# Mutations in a minibinder designed against an NT5C-type 5' nucleotidase

The target is an NT5C-type 5' nucleotidase from an uncultured Treponema sp.

Target sequence: MIIQKIFIDMDGVLADFNRGLSELLNVTPMPQENQPMHWQEEMWSAISEYARFYRDLEPVSGAVEGFNQLFSRYGDRVEILTGVPKPNRNVPFATPDKIEWVKKYLSPKVKVNAVLRAEKLNFCHGKDFILIDDYKKNIAEWKETGGTAILFNSWQDTLTVIEELENQNV

Starting binder sequence: MTLQERYDELIAQYAALGFASDKEIAEMRRQFAAANEFDQEIILEYLIRYVENPRLGDDEDDWR

In silico complex, binder last:
Amino acid sequence: MIIQKIFIDMDGVLADFNRGLSELLNVTPMPQENQPMHWQEEMWSAISEYARFYRDLEPVSGAVEGFNQLFSRYGDRVEILTGVPKPNRNVPFATPDKIEWVKKYLSPKVKVNAVLRAEKLNFCHGKDFILIDDYKKNIAEWKETGGTAILFNSWQDTLTVIEELENQNV
Amino acid sequence: MTLQERYDELIAQYAALGFASDKEIAEMRRQFAAANEFDQEIILEYLIRYVENPRLGDDEDDWR
């Protein structure tokens, strides 16, 4: 396969959202998207009160090194594709803070696409458009659109899958 | 228009969409009032996008 684009999710892949949230609230990390609505309201209230939550996240293990390997090899084919919360969650600085985070830990040269989750699939233009994302719904939607998606577990595994894809004749 | 006047128009349009509770709207207004002018402009740009594309507000997993 000749890879045309690699889109890298941010929360849970590059920036350690679950660790940040756990430290903020003493919350046991689990799929928060499966929690009752009142749980999400408490989470968003706490994040909004923190002010710069997304800017202050720590990198996921191996993320800086893994990003650098991909960006060195693929250059401007690598882009960040990250979800940001809608207005009523009251975190309006998520986008500029994510951009600052990327400049601090990764690169000022990589393109950052900060969108709503539902908009992510609009970046998929065929099987040679790769998504790296930790959310199974995003993976399924990208594949259904005709793209190639890697469900993130670790940077070591992800880099291995990228090498396998390049060696495929499809 | 002033930043406050622009905000008042946009937040009323957003509230009318029905995706936010009265409590959420009140917290958004409080945040805007406490923000400096630079941050107020960021808040406006963030809000404009959703007022112009109201279907984007339906997703409960928006941040993923």
């Amino acid at each position: 396969m000749i890879i045309q684009k690699i889109f890298i999710d941010m929360d849970g892949v590059l920036a350690d959202f679950n660790r940040g949230l756990s430290e903020l609230l003493n919350v046991t990390p689990m799929p928060q998207e499966n929690q009752p609505m009142h749980w999400q309201e408490e989470m968003w209230s706490a994040i909004s009160e923190y002010a710069r939550f997304y800017r202050d996240l720590e990198p996921v293990s191996g993320a800086v090194e893994g990003f650098n390997q991909l960006f060195s090899r693929y250059g401007d084919r690598v882009e960040i594709l990250t979800g940001v919360p809608k207005p009523n969650r009251n975190v309006p600085f998520a986008t500029p803070d994510k951009i600052e985070w990327v400049k601090k830990y990764l690169s000022p040269k990589v393109k950052v696409n900060a969108v709503l989750r539902a908009e992510k699939l609009n970046f998929c233009h065929g099987k040679d458009f790769i998504l790296i994302d930790d959310y199974k719904k995003n993976i399924a939607e990208w594949k259904e659109t005709g793209g190639t998606a890697i469900l993130f577990n670790s940077w070591q595994d992800t880099l291995t899958v990228i090498e396998e894809l390049e060696n495929q004749n499809v | 228009m002033t930043l406050q006047e622009r905000y008042d128009e946009l937040i009323a349009q957003y509230a009318a969409l029905g995706f936010a509770s009265d409590k959420e709207i009140a917290e958004m207004r409080r945040q805007f009032a406490a923000a400096n002018e630079f941050d107020q402009e960021i808040i406006l740009e963030y809000l404009i996008r959703y007022v112009e594309n109201p279907r984007l507000g339906d997703d409960e997993d928006d941040w993923r």

All structures and binding effects described here are computed predictions, not measurements.

## 1. Mutant E24M, E27N, I43W

What E24M, E27N and I43W are predicted to do to binding is weaken it. In binder helix 2, M24 packs against target N88 and N90 but lacks the glutamate's hydrogen bond to N88, while N27, like E27, only grazes N90. In helix 3, W43 keeps target P92 but trades F93 for P87. Binder Y14 also loses part of its hold on target N88. No single mutation can be blamed.

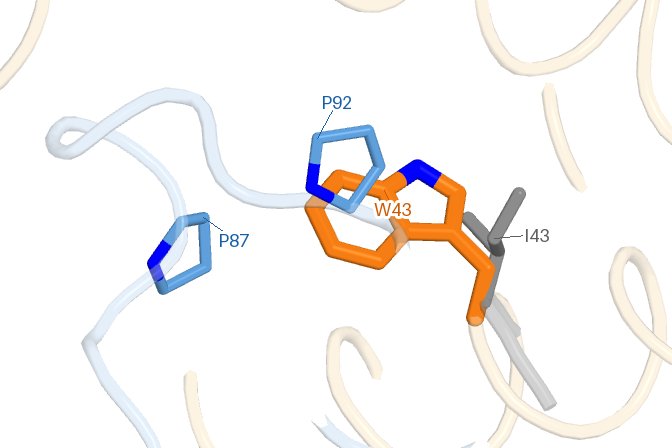
I43W near target P87 and P92, with the old side chain gray, the new one orange and target residues blue. Dashes in these pictures mark polar contacts in a single prediction; only those that persist from model to model count as bonds in the text.

## 2. Mutant M28Y

Consider M28Y, which is expected to worsen binding. The helix 2 methionine lies against target P87 and N90, whereas tyrosine keeps only N90. Binder I42 and I43 leave target F93, although other contacts form nearby. A flexible side chain may fit beside the proline better than a rigid ring.

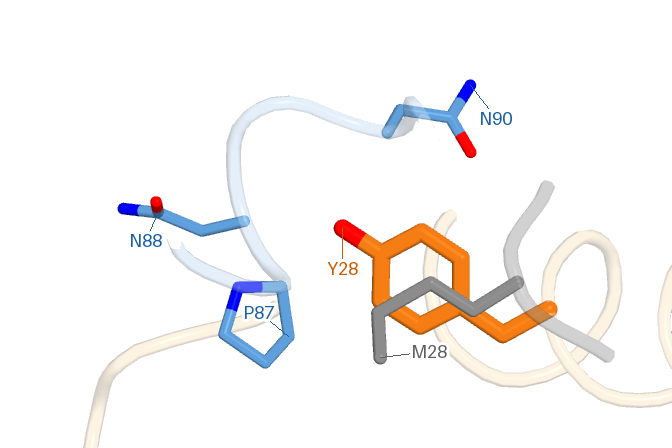
M28Y with target P87, N88 and N90.

## 3. Mutant A20V

When A20V is introduced into the parent sequence, predicted binding is weakened. Alanine and valine at this loop position both rest against target N88, and binder W63 gains target Q40, so the contacts do not explain the decline.

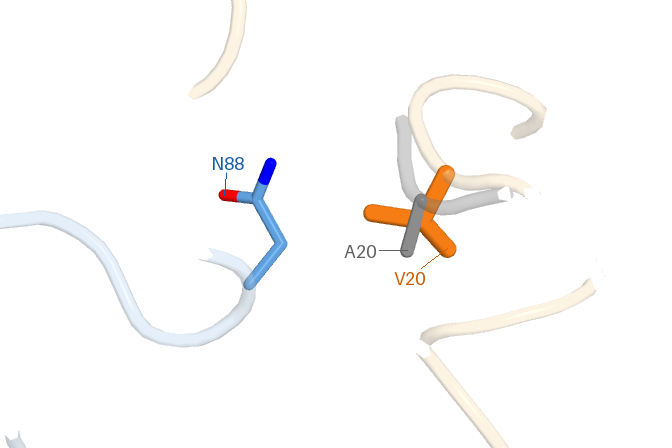
A20V with target N88.

## 4. Mutant Y50K

Binding is evaluated for Y50K, which is predicted to hurt it severely. Y50 in helix 3 covers target K86, P87 and L116; with lysine, the binder cannot be placed reliably on the target. This largely nonpolar patch probably needs the ring's broad surface.

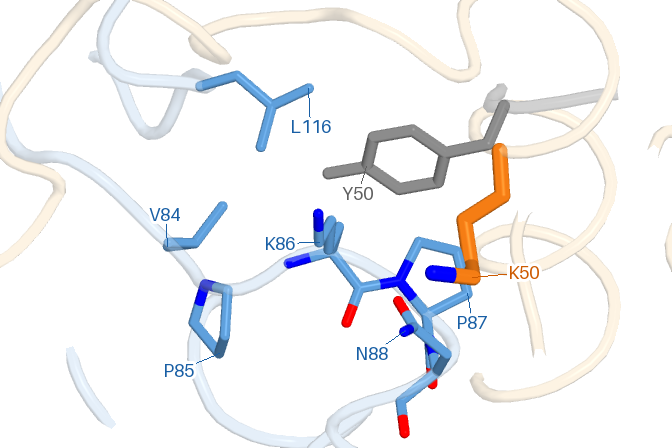
Y50K overlaid on the parent complex, with target V84 through N88 and L116.

## 5. Mutant E24Q

As a result of E24Q, predicted affinity decreases. Glutamine still packs against target N88, but its hydrogen bond goes to that residue's backbone instead of its side chain. Binder E27 gains target N90. These small shifts offer no clear explanation.

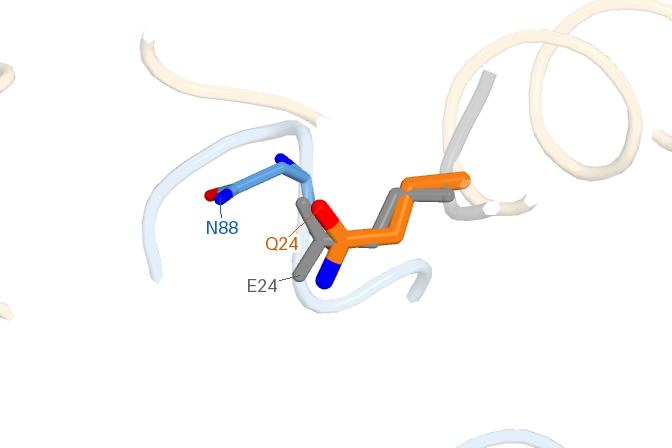
E24Q with target N88.

## 6. Mutant Y46H

What Y46H does to predicted binding is strengthen it. Histidine in helix 3 keeps the hydrogen bond to the target P85 backbone and the packing on P87 and P92, giving up the tyrosine's contacts with K86. Binder I42 gains target P96. A smaller ring that still hydrogen-bonds may sit more comfortably among these prolines. Y46H joins the parent sequence.

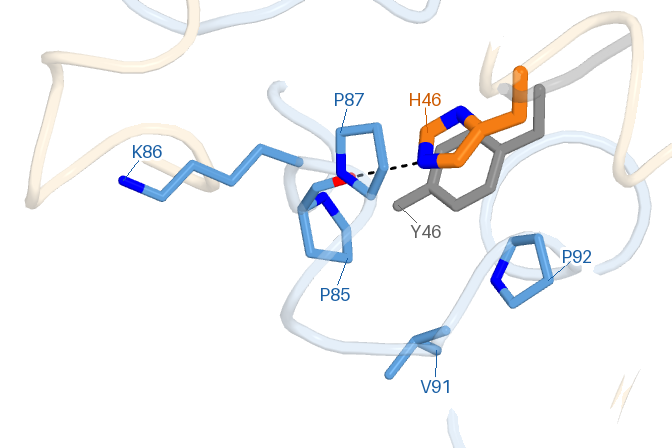
Y46H with target P85, K86, P87, V91 and P92.

## 7. Mutant E24P, I42A, D62N

Consider E24P, I42A and D62N, which together greatly worsen modelled binding. P24 loses the hydrogen bond to target N88, though its backbone bonds to N90. A42 keeps target P96 but not F93. In the binder's tail, neutral N62 loses the salt bridge to target R89 and the hydrogen bond to the K86 backbone. Any of these losses could contribute.

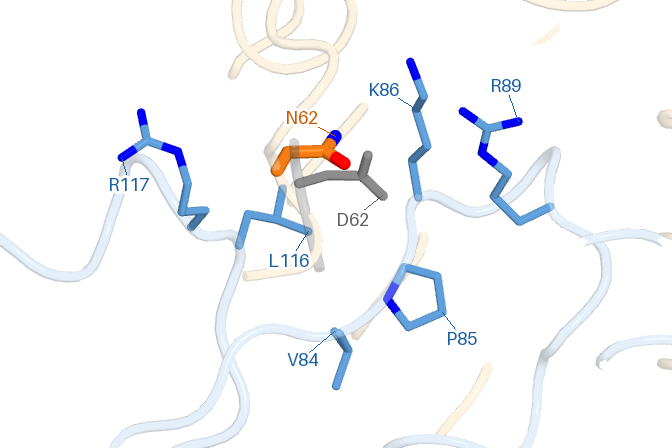
D62N with target P85, K86, R89 and R117.

## 8. Mutant Y14V, R30N, I42L

When Y14V, R30N and I42L enter the parent sequence, predicted binding is much weakened. Y14 in helix 1 packs against target P87 and N88 and hydrogen-bonds to N88; the short, nonpolar valine keeps none of this. Binder position 30 makes no lasting contact either way, and L42 keeps target P96 but loses F93. Removing the tyrosine is a plausible but unisolated cause.

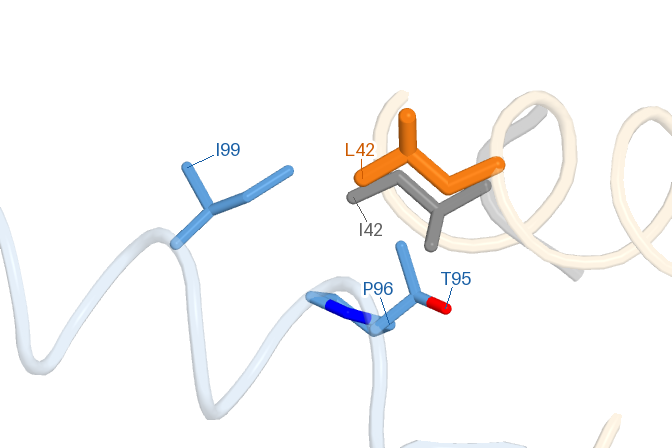
I42L with target T95, P96 and I99.

## 9. Mutant D59M

Binding is evaluated for D59M, which is predicted to hurt it. This tail residue keeps its backbone hydrogen bond to target K86 but exchanges a salt bridge with R117 for packing on A118. Binder E60 also lets go of target R89. Nonpolar contact seems a poor substitute for negative charge beside this basic patch.

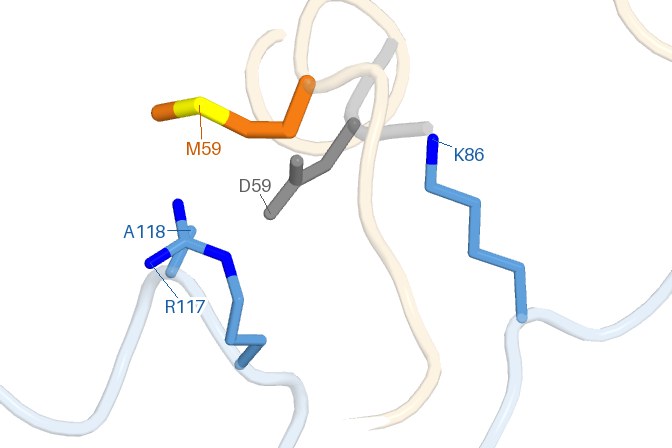
D59M with target K86, R117 and A118.

## 10. Mutant E27H, L47I, D59F

As a result of E27H, L47I and D59F, predicted affinity decreases sharply. H27 gains packing and a hydrogen bond at target N90, but I47 in helix 3 only brushes P87, against which leucine packs. F59, like methionine, trades the target R117 salt bridge for A118. Poorer packing and lost charge may add up.

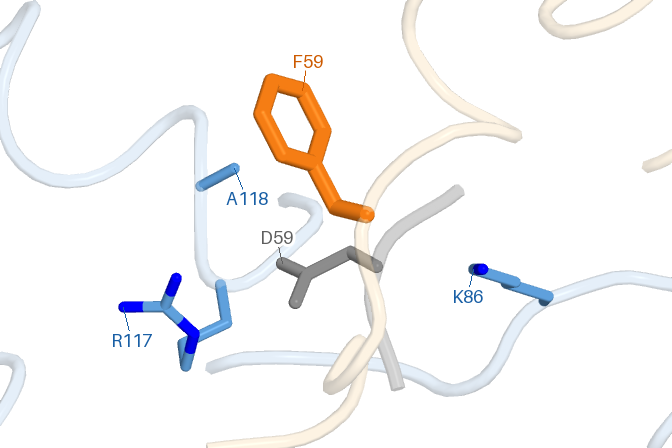
D59F with target K86, R117 and A118.

## 11. Mutant I43V

What I43V is predicted to do to binding is weaken it greatly. Both residues contact target P92 and F93, so the contacts do not account for the drop. Valine, one carbon shorter, may fill this nonpolar site less snugly.

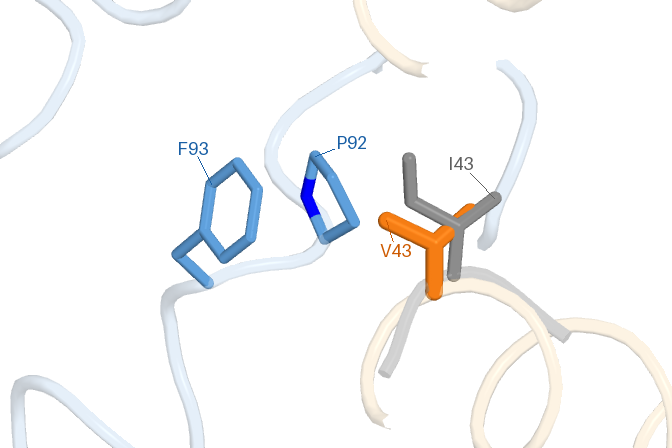
I43V with target P92 and F93.

## 12. Mutant W63G

Consider W63G, which is expected to improve binding. The tail tryptophan packs against target Q40, M43, W44 and P85, whereas glycine only skims the surface. Its neighbors compensate: binder D62 reaches target W44, and D59 gains A118 and a salt bridge to K137, although E60 loses R89. Less bulk and a more flexible backbone may let the tail settle better. W63G is carried forward.

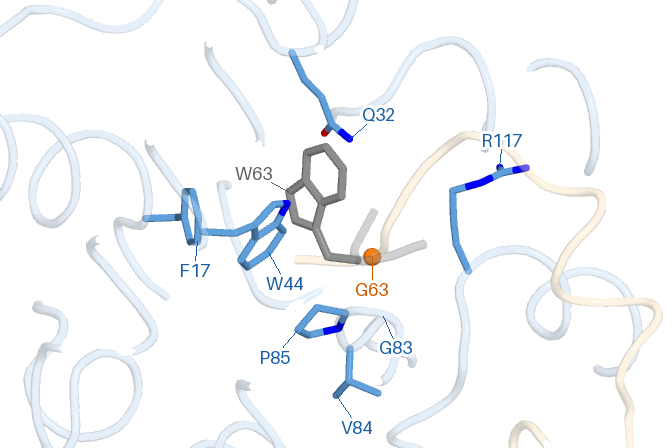
W63G with target F17, Q32, W44, G83 through P85 and R117.

## 13. Mutant H46W, Y50S, R64L

When H46W, Y50S and R64L are introduced, predicted binding is strongly weakened. W46 keeps the histidine's contacts and adds target L116, but the small S50 loses K86 and L116. In the parent sequence, binder R64 now lies against target D11, F17, Q32, M43 and W44, partly where tryptophan once sat, and hydrogen-bonds to Q35, Y54, G83 and K98. Leucine keeps only F17, M43 and W44. Losses at both binder positions 50 and 64 could matter.

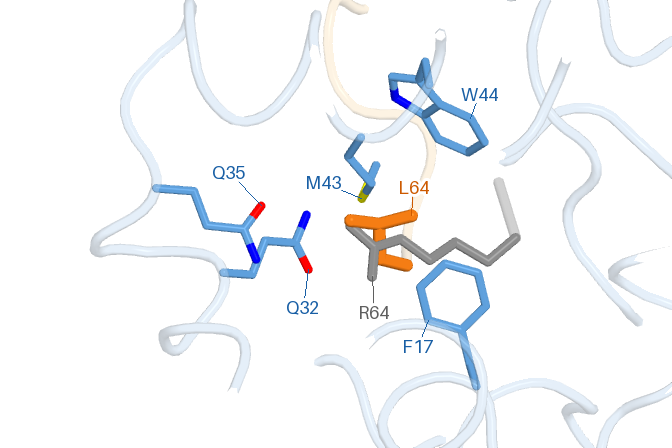
R64L with target F17, Q32, Q35, M43 and W44.

## 14. Mutant Q4R

Binding is evaluated for Q4R, which is predicted neither to help nor to hurt appreciably. Neither residue at this helix 1 position holds contact with the target, although binder D39 gains a salt bridge to target R52. The parent sequence keeps Q4.

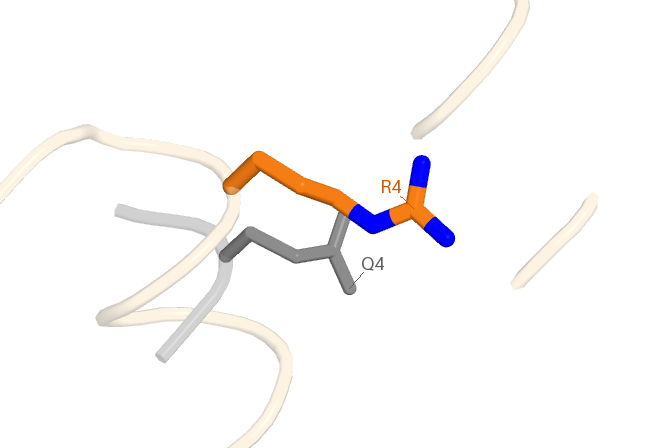
Q4R, with no target residue close enough to draw.

## 15. Mutant E24Q, I42F, E60P

As a result of E24Q, I42F and E60P, predicted affinity increases. F42 leaves target F93 and spreads over T95, P96 and I99, a patch that may suit a larger hydrophobe. Q24 hydrogen-bonds to the target N88 backbone and, through its own backbone, to N90. P60, like the glutamate, hardly meets the target. Since E24Q alone was unfavorable earlier, the gain may come from its partners or the changed context. All three are carried forward.

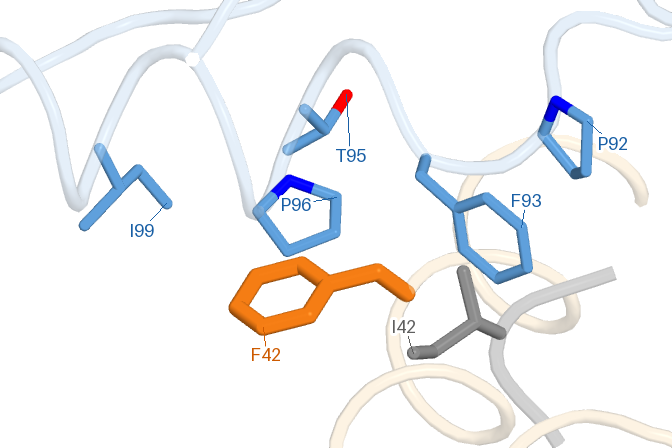
I42F with target P92, F93, T95, P96 and I99.

## 16. Mutant Q31H, F42I, H46Y

What Q31H, F42I and H46Y do to modelled binding is weaken it substantially. H31 in helix 2 still packs against target N90 and P92 but loses the hydrogen bond to the N90 backbone. I42 gives up target T95 and I99 for F93, and Y46 trades L116 for K86 and P92. Binder Q24 also loses both hydrogen bonds. The result agrees with the earlier preference for H46 without isolating it.

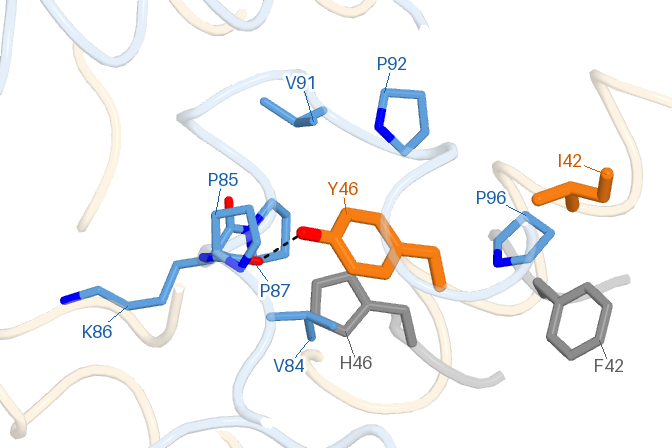
H46Y and F42I with target P85, K86, P87, P92 and P96.

## 17. Mutant F19H, N36S, E52A

Consider F19H, N36S and E52A, which together improve predicted binding. Loop residue 19 keeps its backbone hydrogen bond to target N88, while binder positions 36 (loop) and 52 (helix 3) make no sustained contact before or after. The contacts leave the gain unexplained. All three join the parent sequence.

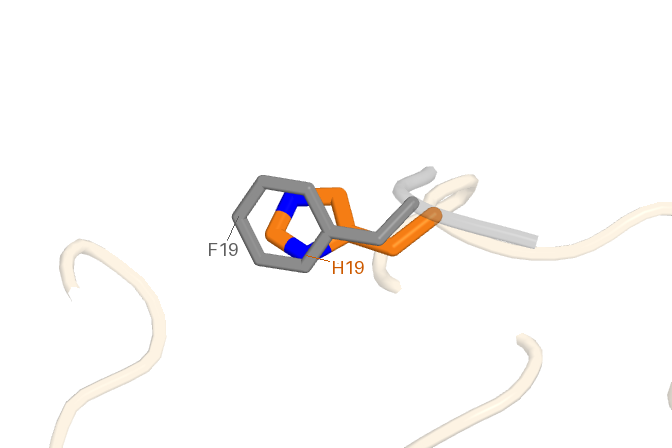
F19H, with no target residue close enough to draw.

## 18. Mutant L56Y

When L56Y is introduced, predicted binding is left essentially unchanged. Tyrosine in helix 4 keeps target L116 and E119 and adds A118, which binder D59 loses, so the changes may cancel. The parent sequence keeps L56.

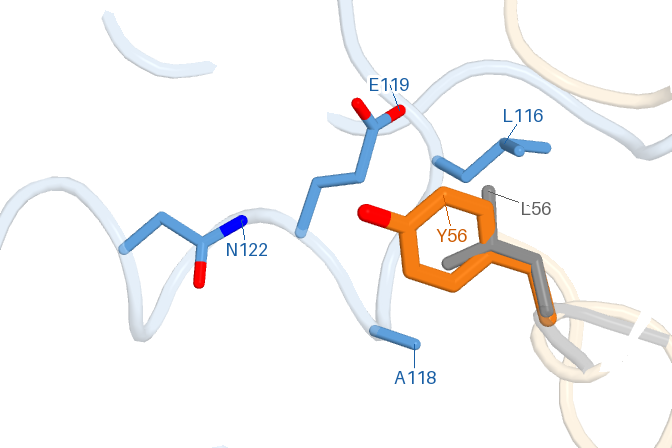
L56Y with target L116, A118, E119 and N122.

## Overall design and target preferences

The best design is mutant 17, which carries F19H, E24Q, N36S, I42F, Y46H, E52A, E60P and W63G. Its interface is confidently modelled, and it is predicted to bind far better than the starting binder.

Final binder sequence: MTLQERYDELIAQYAALGHASDKQIAEMRRQFAAASEFDQEFILEHLIRYVANPRLGDDPDDGR

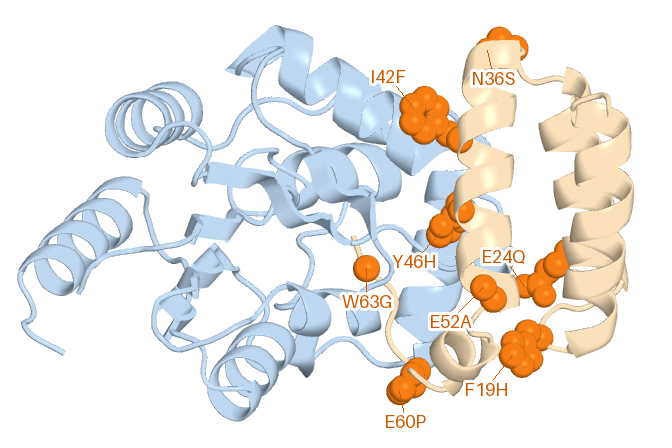
The final complex, with the target pale blue, the binder pale orange and side chains that differ from the start as orange spheres.

The predictions favor close packing along target P85 through P92, supplied by the aromatic Y50, the flexible M28, I43 and the compact, hydrogen-bonding H46 of the binder. Binder Y14, Q24 and Q31 add hydrogen bonds at target N88 and N90, while L47 rests on P87 and F42 covers T95, P96 and I99, though these were favored only within combined changes.

In the tail, the predictions favor acidic D59 facing target R117 and K137, with binder D61 and D62 pairing with target K137 and R89. They also favor glycine at binder position 63, which appears to leave room for R64 to pack and hydrogen-bond near target F17 and W44.

Predicted binding suffers when the binder loses the ring at position 50, is shortened at 43, is enlarged at 20 or 28, or has its charge at 59 replaced by a hydrophobe.